Client: What is the target?

Consultant: An SCP domain-containing protein from the root-knot nematode Meloidogyne graminicola, possibly just one domain of it. The site spans helices, strands and the loops between them. Structures and outcomes here all come from computer prediction, with no lab measurement.

Client: The target sequence is: MNIKQIKYDKNVEMSAANWASKCTISHSGGKNGENLFMSSSQNLNKTAALIQACNSWWSECKAKGLQSSLILDRNEFNKGIGHCTQMAWATTTNIGCAVQRCSKSTWKTYLICQYSPPGNYLGQTIYKKGKTMFWM

The starting binder is a nanobody, numbered sequentially rather than by an antibody scheme: QVQLQESGGGSVQAGGSLRLSCVASGSISNIVLTDWYRQAPGKQRELVAGITYNGDTGYGDFVKGRFTISRDNAKNTVYLQMDSLKPEDTAVYYCAALQYGYGGGFGRYWGHGTQVTVSS

In silico complex, binder last:
């Protein structure tokens, strides 16, 4: 599997952690792209939560595919692949993630990954050809 | 953006059942969470139940197994089956959705609410 290397960024992680700590299931309003994952389990291990979230997000592209042009037009985005396309977004260089326990919420485990620069702009290319995604 | 319409509210006696429906219309793609909230007069709004796009469900602690959230993707509808209703379940019930938007953000959208009244 050939995938683009993205840098794990402690500043992006801190941004994700700060928003996650509010336990508010909504858009942060910040400048970073975001992928969200919620679980009703209080005891989901942080590593397991990240693995489950990433698998869930990648499954969008596995199930629905990407058009051959790799352009994210309105029809493509409306397939429901926004988590996957943010993960694959070639101009995004930095990622940071946080897992928050929200014991007072219906969603006991809340995971946010943030992406800088953000992706998912309509009309732009998700990534350039040469990236191998066959077994996502 | 998504538009949400609730239905199925009404009056029942304690111990009765109601099924609420939330129909999504407009731009319905990329809904990542649909949930039900309720608000009784003079009380804060509280989360009742939610269902993620992956099918994970969650319930407020006060539900104690009496309510079930479900989804019919073919009809773009989320249901809240409410059984063993108590007078304290009397409230306006609101459907809400979290929808992934262009540019990596999310929008939060609300229906107008449907009244549930449970008499003793």
């Amino acid at each position: 599997m050939n995938i683009k290397q993205i840098k794990y960024d402690k500043n992006v992680e801190m941004s994700a952690a700060n928003w996650a700590s509010k336990c508010t299931i909504s858009h942060s309003g910040g400048k970073n792209g975001e992928n969200l994952f919620m679980s009703s389990s209080q005891n989901l291990n942080k590593t397991a939560a990240l693995i489950q979230a990433c698998n869930s997000w990648w499954s969008e592209c596995k199930a629905k595919g990407l058009q051959s042009s790799l352009i994210l037009d309105r029809n493509e985005f409306n397939k429901g692949i926004g988590h996957c396309t943010q993960m694959a977004w070639a101009t995004t260089t930095n990622i940071g993630c946080a897992v928050q326990r929200c014991s007072k919420s219906t969603w006991k485990t809340y995971l946010i990954c943030q992406y800088s620069p953000p992706g998912n702009y309509l009309g732009q290319t998700i990534y350039k050809k040469g990236k191998t995604m066959f077994w996502m | 953006q998504v538009q949400l319409q609730e239905s199925g509210g009404g009056s029942v006696q304690a111990g009765g059942s109601l099924r609420l429906s939330c129909v999504a219309s407009g731009s319905i793609s990329n809904i990542v969470l649909t949930d039900w909230y309720r608000q009784a007069p003079g009380k804060q709004r509280e989360l009742v139940a939610g269902i993620t796009y992956n099918g994970d469900t969650g319930y407020g602690d006060f539900v104690k197994g009496r309510f079930t959230i479900s989804r019919d993707n073919a009809k773009n509808t989320v249901y809240l089956q409410m059984d063993s209703l108590k007078p304290e379940d009397t409230a306006v019930y609101y459907c809400a959705a979290l929808q992934y938007g262009y540019g990596g953000g999310f929008g939060r959208y609300w229906g107008h609410g449907t009244q549930v009244t449970v008499s003793s």

The binder's Tyr53, in CDR2, hydrogen-bonds to the target's Ser56 and Glu60. Is Tyr53Arg predicted to let it engage the target more strongly?

Consultant: Yes, more strongly. Arginine forms a salt bridge with the target's Glu60 and a hydrogen bond to its His83. Pairing opposite charges probably outweighs losing the serine bond. This becomes the parent sequence, the best design so far and the base for further changes.

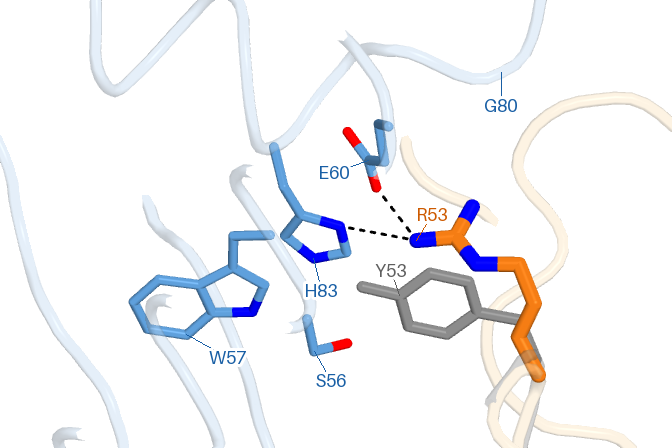
Tyr53Arg near the target's Ser56, Glu60 and His83, with the old side chain gray, the new one orange and target residues blue. Here and below, any dashes link polar atoms that lie close in one sampled model; the text follows the consensus of the predictions, so the two can differ.

Client: Asp56, also in CDR2, hydrogen-bonds to the target's Ser39 and Ser40 and rests against its Trp107. Is the Asp56Leu design expected to bind more tightly than the parent sequence?

Consultant: No, predicted binding is weaker. Leucine keeps the tryptophan contact but cannot hydrogen-bond with its side chain, which likely explains the loss. Asp56 stays.

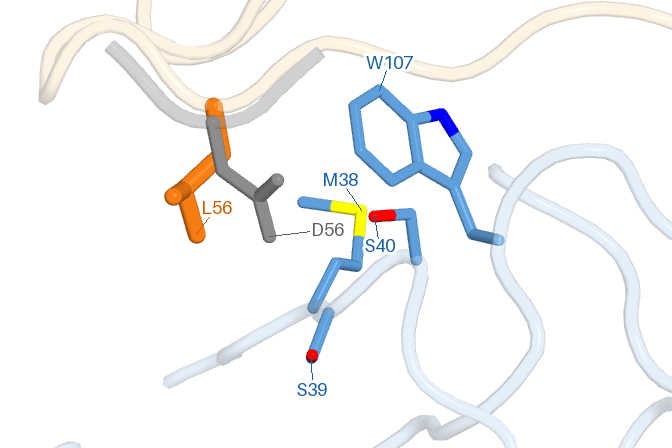
Asp56Leu beside the target's Ser39, Ser40 and Trp107.

Client: Gly58 in CDR2 only grazes the target's Ser40, Thr106 and Trp107. If I introduce Gly58Tyr, does predicted binding go down?

Consultant: Yes, it drops sharply, and the complex can no longer be modelled reliably. There are no trustworthy contacts to read, but a large ring probably has no room there. Glycine stays.

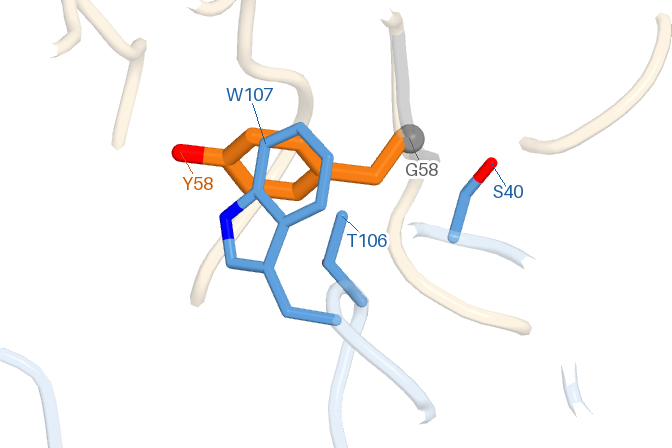
Gly58Tyr laid onto the earlier design's pose, near the target's Ser40, Thr106 and Trp107.

Client: Thr52 in CDR2 lies against the target's Met38 and Trp107. Will Thr52Val strengthen the modelled interaction?

Consultant: No, it comes out about as strong. Valine has nearly the same shape and touches the same residues, suggesting that fit matters more than the hydroxyl. The change isn't kept.

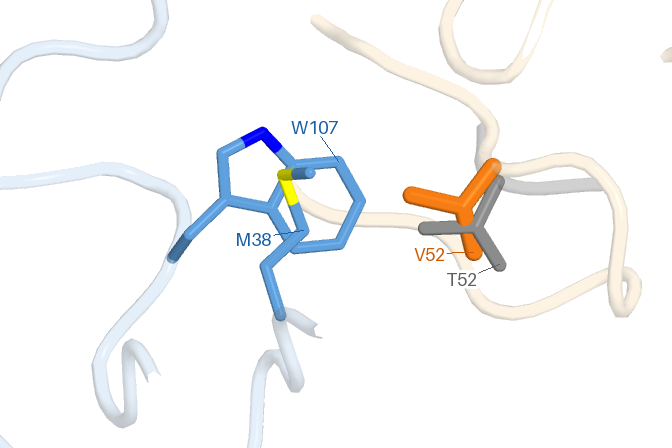
Thr52Val against the target's Met38 and Trp107.

Client: In CDR3, Gly105 makes no consistent contact with the target. Does the Gly105Arg design bind more tightly in the prediction?

Consultant: Yes, much more tightly. Arginine lies against the target's His27 and hydrogen-bonds to the backbone of its Gly30. The binder's Gly104 and Phe106 also gain contacts with that histidine, so the long side chain may settle this whole stretch. Arg105 joins the parent sequence.

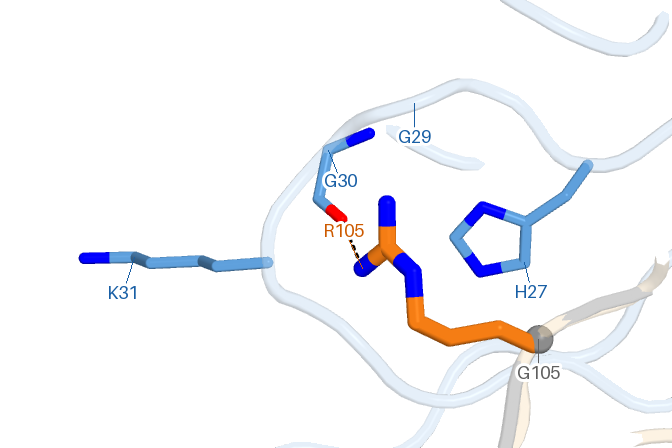
Gly105Arg near the target's His27 and Gly30.

Client: The binder's Gly104 hydrogen-bonds through its backbone to the target's His27 and Glu34. If I make Gly104Ser, does expected binding fall?

Consultant: No, it goes up. Serine keeps the Glu34 backbone bond, nestles against the target's Gly33, and hydrogen-bonds to its Gln86 and Asn120. The His27 bond goes, as do contacts from the binder's Tyr100 to the target's Phe77 and Asn120, but a small hydroxyl among polar partners apparently more than compensates. Ser104 is carried forward.

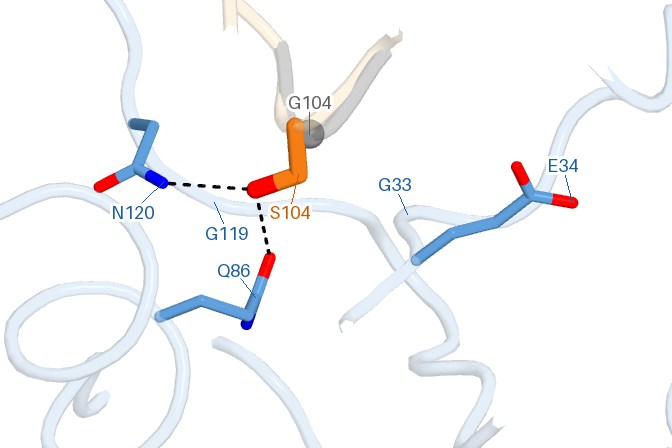
Gly104Ser among the target's Gly33, Glu34, Gln86 and Asn120.

Client: The binder's Arg105 touches the target's His27 and Gly30. Is Arg105Leu predicted to give a stronger hold?

Consultant: No, a far weaker one. Leucine merely brushes the target's Gly30 and Asn32, and the binder's Arg53 loses a backbone partner, the target's Gly80. With glycine also poor here, the position seems to need arginine's reach and polar tip. Arg105 remains.

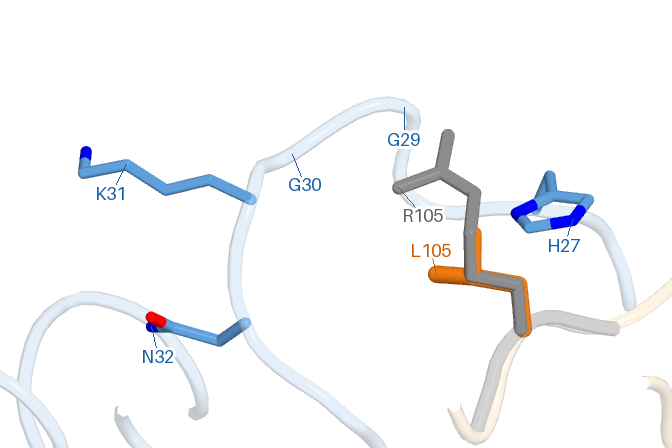
Arg105Leu near the target's His27, Gly30 and Asn32.

Client: Asn54 in CDR2 hydrogen-bonds to the target's Ser56. Is the Asn54Ile design computed to bind more tightly than the parent sequence?

Consultant: No, predicted binding is essentially unchanged. Isoleucine gives up the bond and hardly reaches the target's Phe37 and Ser56, so that bond probably contributes little. Asn54 is retained.

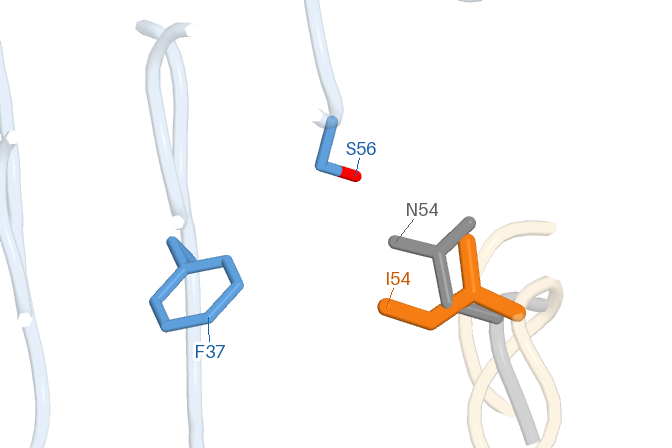
Asn54Ile near the target's Phe37 and Ser56.

Client: Ser29 in CDR1 touches the target's Asn78 and hydrogen-bonds to its backbone. Does Ser29Pro lower predicted binding?

Consultant: No, it holds steady. Proline keeps the touch without the bond, while the binder's Ser27 picks up a hydrogen bond to the same asparagine, perhaps compensating. The parent sequence is unchanged.

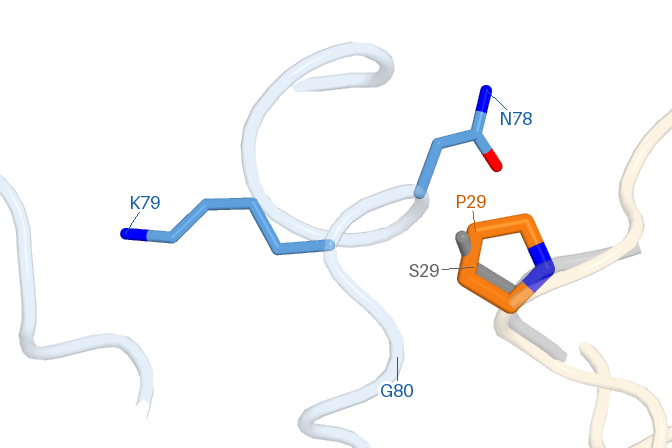
Ser29Pro beside the target's Asn78.

Client: Phe106 in CDR3 sits against the target's Glu34 and Leu36. Will Phe106Tyr let the binder engage more strongly in the model?

Consultant: Yes, more strongly. Tyrosine contacts the target's His27, Glu34, Asn35 and Leu36. Its side chain hydrogen-bonds to the target's His83 and Leu36 backbone, and its own backbone bonds to His27. The hydroxyl likely anchors a ring that already fits. Tyr106 enters the parent sequence.

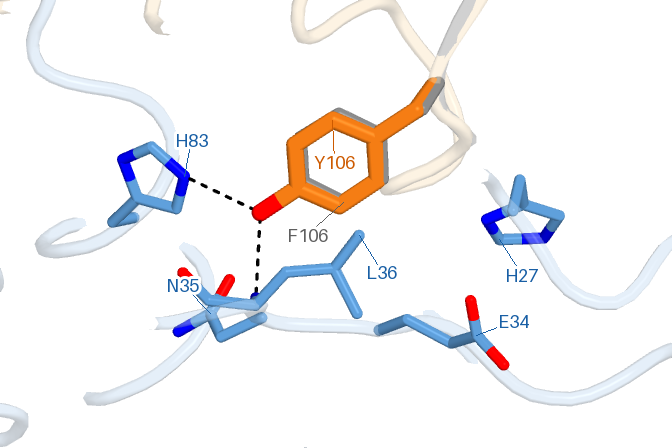
Phe106Tyr among the target's His27, Glu34, Leu36 and His83.

Client: The binder's Ser104 now hydrogen-bonds to the target's Gln86 and Asn120 and the backbones of its Glu34 and Gly119. Is Ser104Tyr expected to bind more tightly?

Consultant: No, predicted binding is weaker. The ring lies against the target's Gly33, Pro118 and Tyr121 but makes none of those bonds. The binder's Tyr100 and Tyr102 gain contacts, while its Asn30 and Tyr106 lose some. Tyrosine is probably too large for serine's niche, so serine stays.

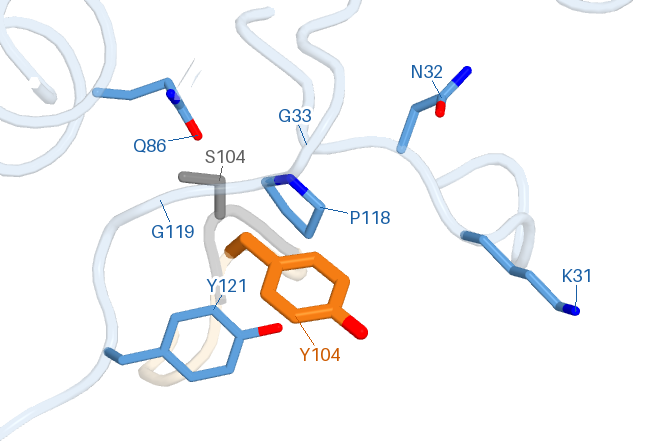
Ser104Tyr near the target's Gly33, Pro118 and Tyr121.

Client: The binder's Tyr106 both packs and hydrogen-bonds around the target's His27, Leu36 and His83. If I introduce Tyr106Leu, does modelled binding go down?

Consultant: Yes, it drops. Leucine still touches the target's His27 and Leu36, but loses the hydrogen bonds and the contacts with its Glu34 and Asn35. Hydrophobic bulk alone seems insufficient, and tyrosine is kept.

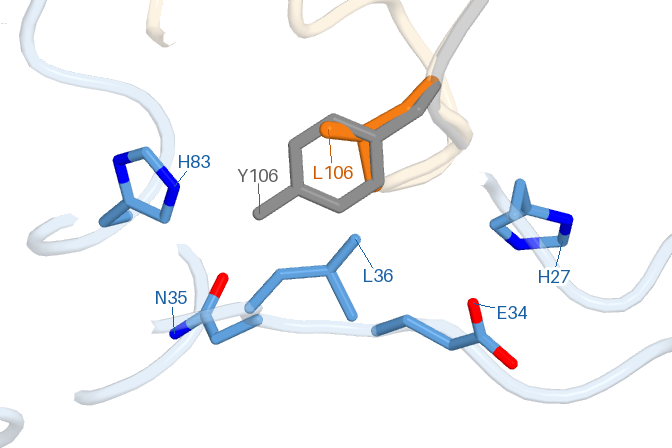
Tyr106Leu near the target's His27, Leu36 and His83.

Client: Back at the binder's Ser104, bonded to the target's Glu34, Gln86, Gly119 and Asn120, is Ser104Asp predicted to engage more strongly?

Consultant: No, far less strongly. Aspartate still bonds to the target's Asn120 and gains a backbone bond to its His27, but loses the other three. Despite new bonds from the binder's Tyr100, that residue loses the target's Glu34 backbone, and the binder's Gly103 loses the target's Asn120. A negative charge in this snug spot near a glutamate may upset the loop. Ser104 remains.

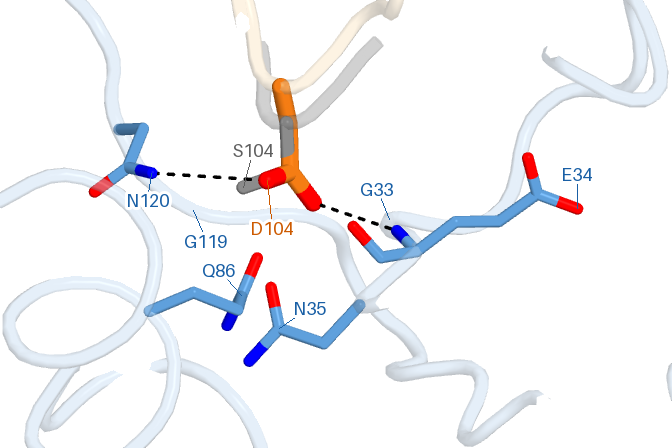
Ser104Asp among the target's Glu34, Gln86, Gly119 and Asn120.

Client: The binder's Asn54 still has its bond to the target's Ser56. Does the Asn54Tyr design bind more tightly in the model?

Consultant: No, it is essentially unchanged. Tyrosine leans on that serine and hydrogen-bonds to the target's Glu60. Given the similar result with isoleucine, this position looks tolerant. The change isn't adopted.

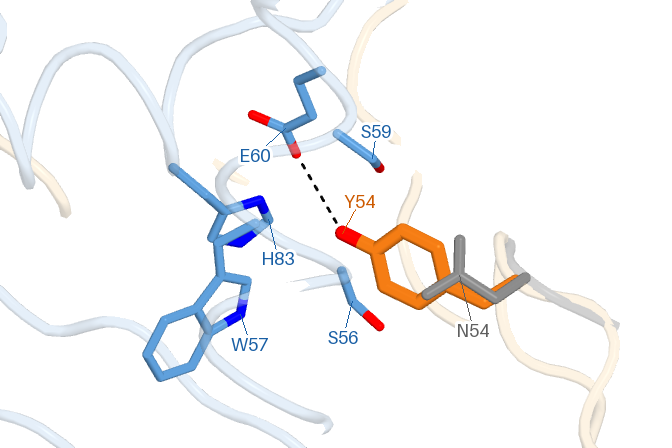
Asn54Tyr near the target's Ser56 and Glu60.

Client: Tyr102 in CDR3 rests on the target's Phe77 and Leu122. With Tyr102His, does predicted binding fall?

Consultant: No, it holds steady. The smaller ring keeps only the Leu122 contact, suggesting that this residue's contact with Phe77 is dispensable. Tyr102 stays.

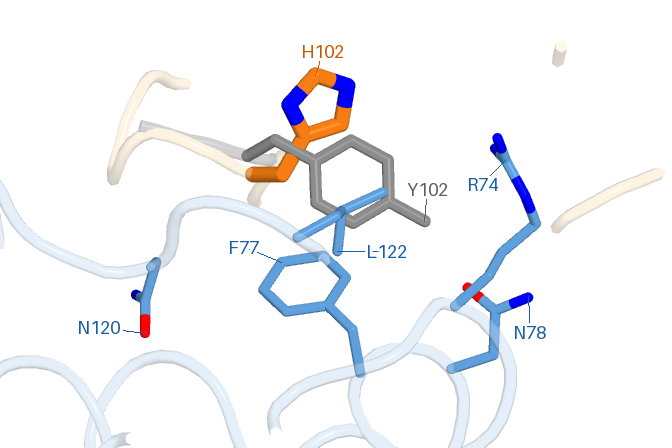
Tyr102His near the target's Phe77 and Leu122.

Client: Which design is best overall?

Consultant: The one combining Tyr53Arg, Gly104Ser, Gly105Arg and Phe106Tyr. It has a confidently modelled interface and is predicted to bind far better than the start. Its sequence is: QVQLQESGGGSVQAGGSLRLSCVASGSISNIVLTDWYRQAPGKQRELVAGITRNGDTGYGDFVKGRFTISRDNAKNTVYLQMDSLKPEDTAVYYCAALQYGYGSRYGRYWGHGTQVTVSS

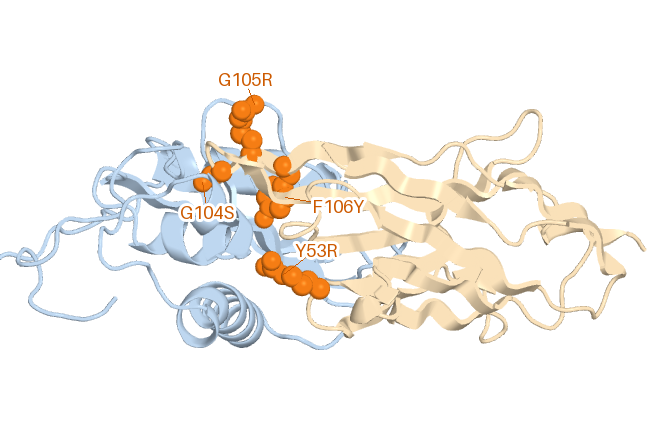
The final complex, with the target pale blue, the binder pale orange and side chains that differ from the start as orange spheres.

Client: So what does this target want from a binder?

Consultant: In CDR3, the predictions favor a small, neutral hydroxyl at 104 for the target's Gln86 and Asn120, a long arginine at 105 against its His27, and a tyrosine at 106 that packs while bonding to its Leu36 backbone and His83. The binder's Tyr100 and Gly103 also hydrogen-bond in this region, though neither is varied here.

In CDR2, they favor a positive charge at 53 facing the target's Glu60, a hydrogen-bond acceptor at 56 for its Ser40, and glycine at 58. Binder positions 29, 52, 54 and 102 tolerate the changes tried, without predicted gain. They argue against a bulky ring at 58 or 104, a negative charge at 104, and leucine in place of the hydrogen-bonding side chains at 56, 105 and 106.